# A nanobody on the strands of elongation factor 1-beta

Let's begin with the surface our binder covers: a set of beta strands on elongation factor 1-beta from Archaeoglobus fulgidus, where acidic, basic and hydrophobic side chains lie close together. We are going to compare a series of nanobody variants against it. Every structure and binding effect here is a computed prediction, unmeasured and possibly mistaken.

Here is the target: MGSVMMKIRVMPSDVDVDLNEVLEKIKNIQMEGVEIRDSAIQPIAFGLKAIVLMAVMPDMEGIGDRYIEEIGKIEGVESVEIEDMELL

And here is the starting nanobody: EVQLVESGGGVVQPGRSLRLSCAASGFQFRYARMHWVRQAPGKGLEWIGNINSRGTAYYNPSLKSLVTISRDDSTNTLYLQMNSLRAEDTAIYYCARMEPFSVSDILYYWGKGTLVTVSS

Predicted starting complex, target first:
Amino acid sequence: MGSVMMKIRVMPSDVDVDLNEVLEKIKNIQMEGVEIRDSAIQPIAFGLKAIVLMAVMPDMEGIGDRYIEEIGKIEGVESVEIEDMELL
Amino acid sequence: EVQLVESGGGVVQPGRSLRLSCAASGFQFRYARMHWVRQAPGKGLEWIGNINSRGTAYYNPSLKSLVTISRDDSTNTLYLQMNSLRAEDTAIYYCARMEPFSVSDILYYWGKGTLVTVSS
Repeated sequence: MGSVMMKIRVMPSDVDVDLNEVLEKIKNIQMEGVEIRDSAIQPIAFGLKAIVLMAVMPDMEGIGDRYIEEIGKIEGVESVEIEDMELL
Repeated sequence: EVQLVESGGGVVQPGRSLRLSCAASGFQFRYARMHWVRQAPGKGLEWIGNINSRGTAYYNPSLKSLVTISRDDSTNTLYLQMNSLRAEDTAIYYCARMEPFSVSDILYYWGKGTLVTVSS
């Protein structure tokens, strides 16, 4: 009964998307046990940037998928990918 | 301890194909985004591409038609398929992993590399 740490990459739908606003909305997601440990806006290419998150949550079936789904509902988000996951 | 061990290098004739392997241990490979990088003699590092945990690969545009990255999560193995090899593909080929506890996109764990020599 442990925790998992996920590295998540959030891709905007357009170069004009305000990723700082998206990140603030992500931080406001209320899910019990989910904690953002770190975040950054990283350049990708051709003026496009992405949000990279490190989140910790309980190692419970479905919680990670629900978190990814909630991030995906935010206006301006094109896709949400898990890039790394480790049991703590 | 994280370990990455490349293999499959050697001397190969121009126009031939070669598949490199990277054996991974010490972390949960199936969740990790994995990278291939090469360094030709006297040159800097050249990023080849990466592959995410879902099996989607992304490539350096200049190499996209020449290489294919794949993974086998049941054996914790990363692959690089190279086709139509040329003399300029002579290099040490490395597999690498970004630091899992950081939002930085810096490659932190590296293998020792495997040498590919394309020569008649």

The binder's CDR1 and CDR2 loops lie along the target's acidic stretch from Glu81 to Glu86, while CDR3 reaches from there across the neighbouring strands. Each step mutates the best design so far, which we call the parent.

## Around the target's Met85 and Glu86

Step 1 pairs Gln28Leu with Phe101Arg. In CDR1, Gln28 only grazes the target's Met85, Glu86 and Leu87; in CDR3, Phe101 rests against the target's Met5 and Glu86. Following these mutations, the binder is predicted to bind more tightly, and it becomes the parent. Leu28 settles on Met85, while Arg101 keeps both of phenylalanine's partners and adds a salt bridge to Glu86. Either could help, and this step cannot separate them.

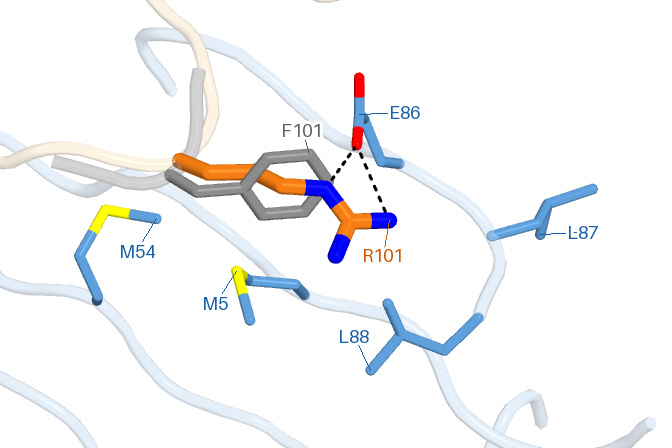
Phe101Arg near the target's Met5 and Glu86, with the old side chain in gray, the new one in orange and target residues in blue. Each close-up shows one of several predicted models, with close polar atoms joined by dashes; the text counts only contacts that most of the models share.

Step 2 makes Arg101Phe alone, removing the arginine that touches the target's Met5 and pairs with Glu86. For predicted binding, this is detrimental, so arginine stays. The ring contacts the target's Met5, Met54, Glu86 and Leu88, but in this parent that packing seems to be worth less than the charge pair.

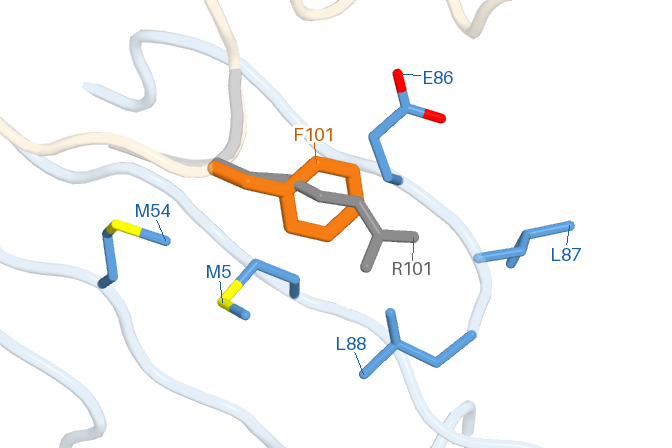
Arg101Phe beside the target's Met5, Met54, Glu86 and Leu88.

## Across the face of the sheet

Step 3 combines Arg33Asn and Val103Leu. Arg33, in CDR1, forms salt bridges with the target's Glu81 and Glu83. Val103, in CDR3, sits on a target patch made of Asp38, Ser39, Ala40, Val52 and Met54. The modelled grip loosens, and we keep the parent. Leu103 covers the same patch plus Leu53. Asn33 retains a backbone hydrogen bond to Glu83 but loses the salt bridges, and the binder's Arg97 loses its bridge to Glu86. Lost charge pairing is a plausible cause, though leucine may share the blame.

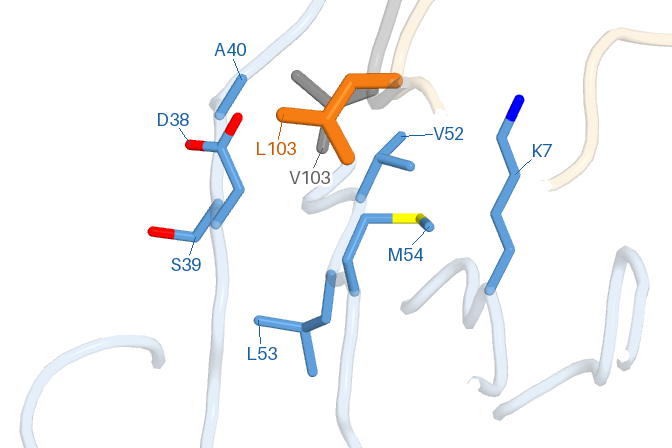
Val103Leu among the target's Asp38, Ser39, Ala40, Val52, Leu53 and Met54.

Step 4 is Met98Tyr, at a CDR3 methionine that just brushes the target's Lys7 and Asp84. This mutation is expected to lower affinity sharply, and we leave it behind. No reliable pose emerges, so contacts cannot tell us why. Perhaps methionine supports the loop's shape in a way a rigid ring cannot.

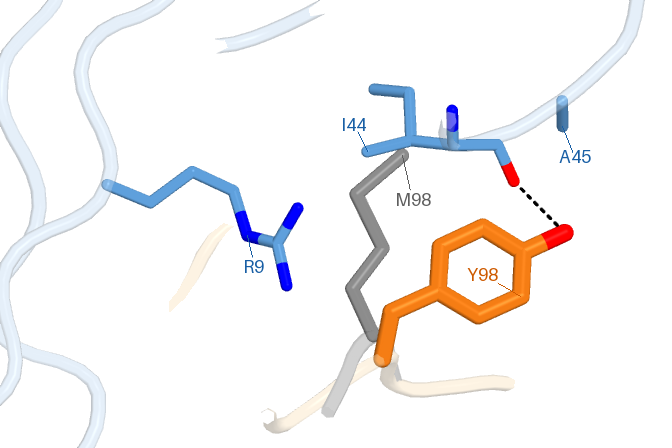
Met98Tyr, with the old binder laid onto the new pose, near the target's Arg9, Ile44 and Ala45.

Step 5 brings Leu28Phe and Tyr31Lys into CDR1. Leu28 touches the target's Met85, while Tyr31 lies against Ile82 and Met85 and shares a backbone hydrogen bond with Asp84. In this variant, the computed bond with the target is weaker than in the parent, so neither mutation is kept. Lys31 preserves tyrosine's contacts, and Phe28 reaches Leu87 as well as Met85. The contacts leave this loss unexplained.

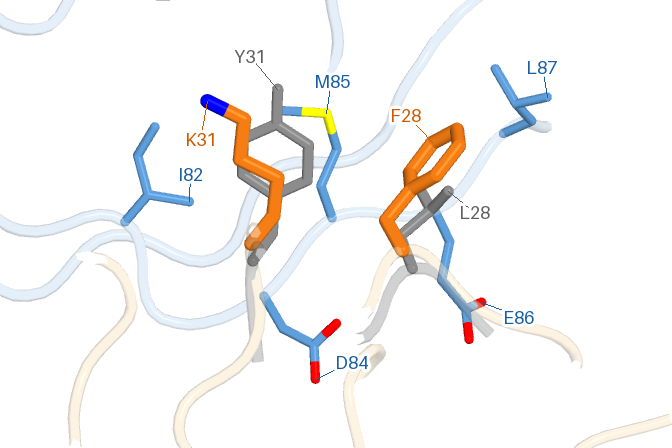
Leu28Phe and Tyr31Lys along the target's Ile82, Asp84, Met85 and Leu87.

Step 6 is Val103Pro. Valine covers the patch around the target's Ala40 and Val52, and its backbone hydrogen-bonds to Gln42. In the modelled complex this is an affinity-enhancing change, and it gives us a new parent. Proline makes the same contacts, so they offer no explanation. Its ring restricts the backbone, which may hold CDR3 in a shape suited to binding.

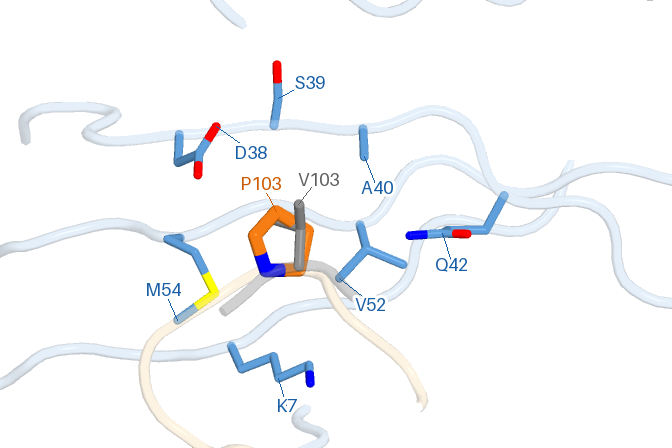
Val103Pro with the target's Ala40, Gln42, Val52 and Met54.

## Along the acidic stretch

Step 7 tries Arg101Phe with Pro103 now in place, again replacing the arginine that meets the target's Met5 and Glu86. Following this mutation, the binder is predicted to bind about as tightly as the parent, which we retain. Phe101 touches only Glu86. Elsewhere, the binder's Asp105 gains a salt bridge to the target's Arg9 and its Asn52 meets Glu81, while its Pro100 leaves Asp84. Those shifts may compensate, so arginine's advantage seems to depend on the surrounding loop.

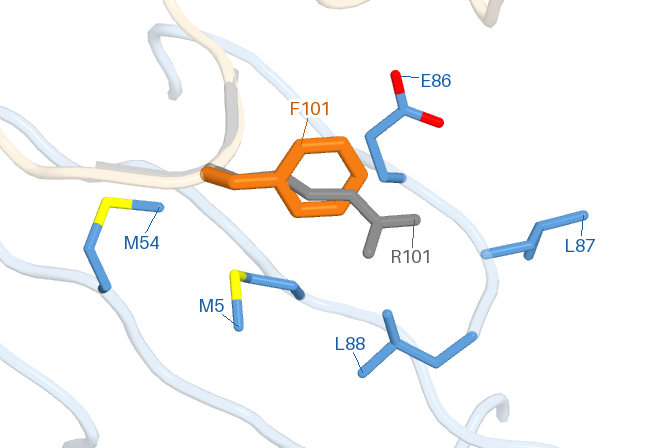
Arg101Phe near the target's Met5, Met54 and Glu86.

Step 8, Pro100Asp, changes a CDR3 proline nestled against the target's Asp84 and Glu86. For binding, the prediction is severely detrimental, and proline stays. We have no trustworthy pose to inspect. A carboxylate would probably be repelled by those acids, and the loop may also miss proline's stiffness.

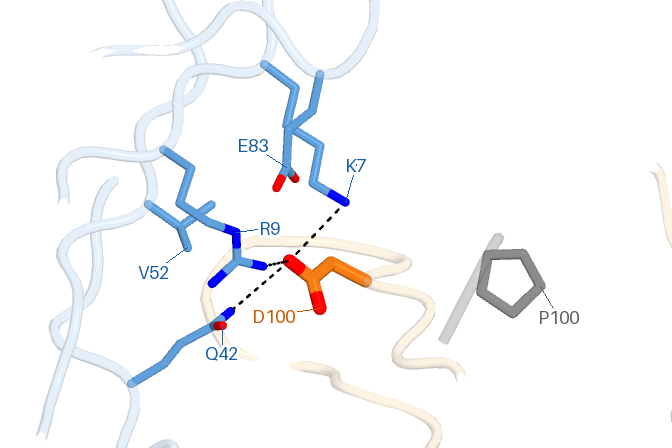
Pro100Asp, with the old binder overlaid on the new pose, near the target's Lys7, Arg9, Gln42 and Glu83.

Step 9 joins Tyr31His with Arg33Gln. The old residues hydrogen-bond to the target's backbone at Asp84 and Glu83, with tyrosine against Ile82 and Met85 and arginine bridging to Glu81 and Glu83. The predicted grip loosens greatly, and the parent stands. The variant cannot be placed with confidence. As in step 3, position 33 loses its charge, which is suggestive, but each time a second mutation comes along.

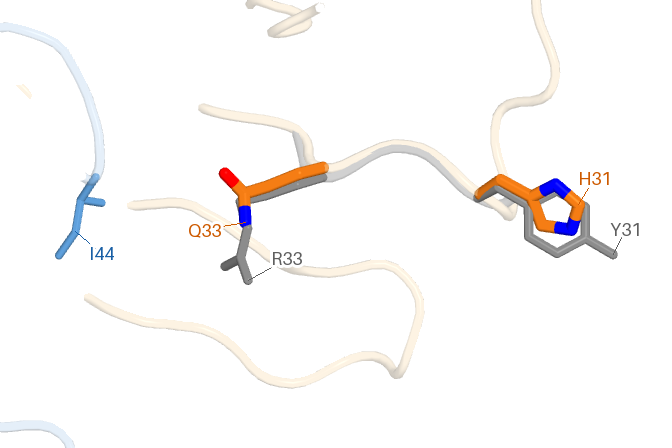
Tyr31His and Arg33Gln, with the old binder laid onto the new pose, near the target's Ile44.

Step 10 is Arg101Tyr, at the arginine that lies on the target's Met5 and pairs with Glu86. It is expected to lower affinity, so we keep arginine. Tyr101 touches Glu86 without a salt bridge, and the binder's Asn52 loses a hydrogen bond to Glu81. New contacts, including one from the binder's Asp105 to the target's Arg9, apparently fall short of compensating here.

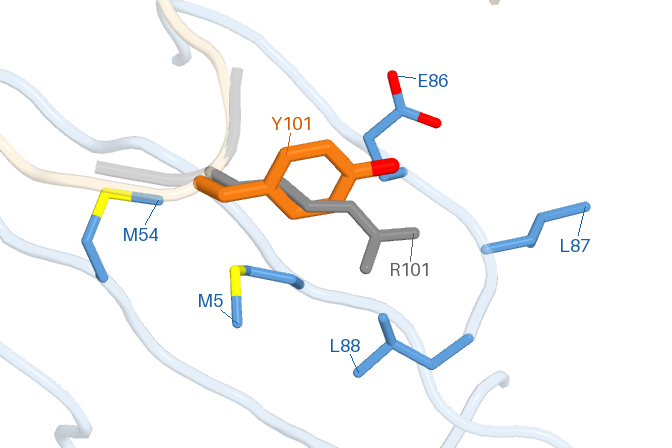
Arg101Tyr beside the target's Met5 and Glu86.

## The flanks, from the target's Val80 to Leu87

Step 11, Leu28Trp, enlarges the residue resting on the target's Met85. In this variant, the predicted bond is about as strong as in the parent, and leucine remains. Tryptophan keeps Met85 and adds the target's Val4 and Leu87, while the binder's Trp47 and Pro61 meet the target's Phe46 and its Pro103 slips off Ser39. Wider contact need not mean higher predicted affinity.

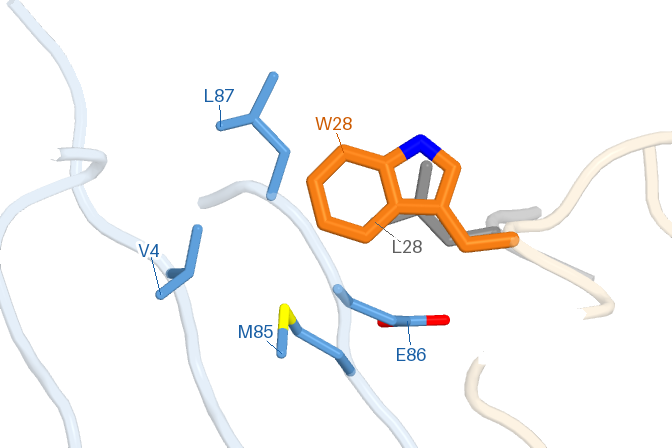
Leu28Trp with the target's Val4, Met85 and Leu87.

Step 12 takes us to CDR2 with Arg54Tyr. The arginine hydrogen-bonds to the backbone of the target's Val80. For the computed complex this is an affinity-enhancing change, and we carry it forward. Tyr54 leans on the target's Glu81 and hydrogen-bonds to the backbone of Ile82. The gain could come from those contacts, or simply from removing a long, charged side chain that is costly to hold in place.

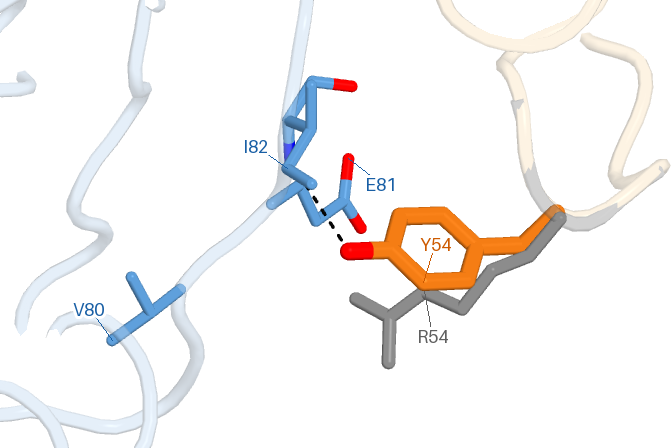
Arg54Tyr next to the target's Val80, Glu81 and Ile82.

Step 13 combines Leu28Glu and Pro100Arg. Leucine touches the target's Met85, and proline its Asp84 and Glu86. Following these mutations, the binder is predicted to bind far less tightly, and both are dropped. There is no dependable pose. Glutamate may suit a hydrophobic neighbour poorly, and arginine, despite its complementary charge, may fail to maintain the loop as proline does.

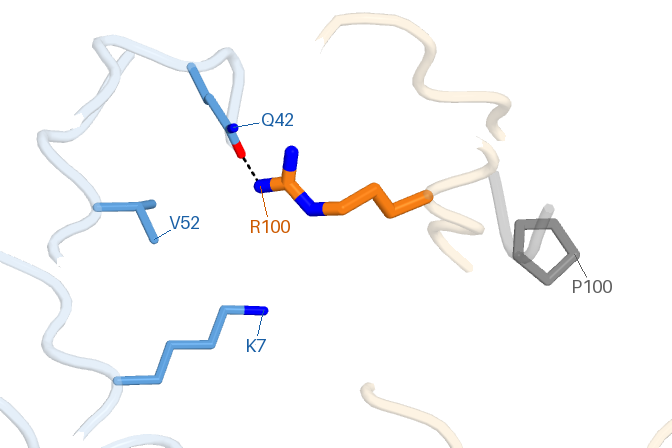
Pro100Arg, with the old binder overlaid on the new pose, near the target's Lys7, Gln42 and Val52.

Step 14 makes Leu28Phe by itself, again at the contact with the target's Met85. For modelled binding it is detrimental, so leucine stays. The ring trades Met85 for Leu87. That might matter, since tryptophan keeps Met85 and is tolerated, although the double mutant in step 5 keeps it too and still falls behind.

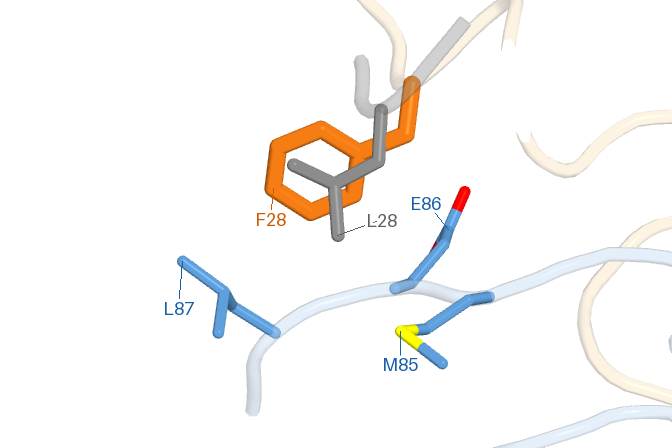
Leu28Phe beside the target's Met85, Glu86 and Leu87.

Step 15 is Tyr54Ser, replacing the residue that meets the target's Glu81 and Ile82. The predicted grip neither tightens nor loosens appreciably, and tyrosine is retained. Serine makes no lasting contact with the target, which suggests that step 12 owes more to losing arginine than to gaining tyrosine.

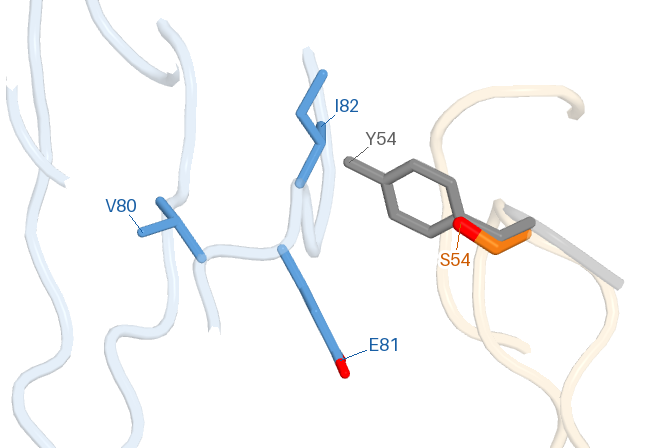
Tyr54Ser next to the target's Val80, Glu81 and Ile82.

## The whole interface

The best design carries Gln28Leu, Arg54Tyr, Phe101Arg and Val103Pro. It is predicted to bind far better than the start, with a confidently modelled interface.

Here is its sequence: EVQLVESGGGVVQPGRSLRLSCAASGFLFRYARMHWVRQAPGKGLEWIGNINSYGTAYYNPSLKSLVTISRDDSTNTLYLQMNSLRAEDTAIYYCARMEPRSPSDILYYWGKGTLVTVSS

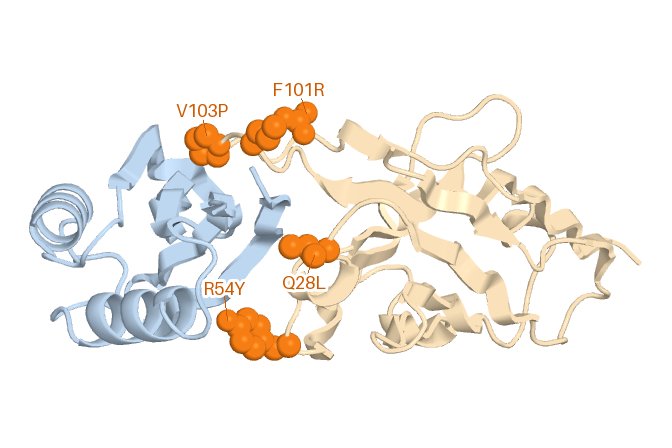
The final complex, with the target in pale blue, the binder in pale orange and the side chains that differ from the start as orange spheres.

So what does this target want? The predictions favor positive charge placed along its acidic stretch: binder Arg33 against Glu81 and Glu83, Arg97 against Asp84 and Glu86, and Arg101 against Glu86, though phenylalanine matches that last arginine once Pro103 is present. The favored design also uses its backbone, with positions 31 and 33 hydrogen-bonding to the target's strand and CDR3 to the target's Lys7 and Gln42.

For packing, the predictions favor proline at binder positions 100 and 103, and leucine at 28 against the target's Met85, where tryptophan does about as well. At binder position 54, tyrosine or serine serves, and arginine is less suitable. They advise against phenylalanine at 28, tyrosine at 101, and the paired mutations that remove Tyr31 or Arg33. Alongside the joint loss of those two residues, the steepest predicted penalties come with tyrosine in place of Met98 and with variants that put a charge in place of Pro100.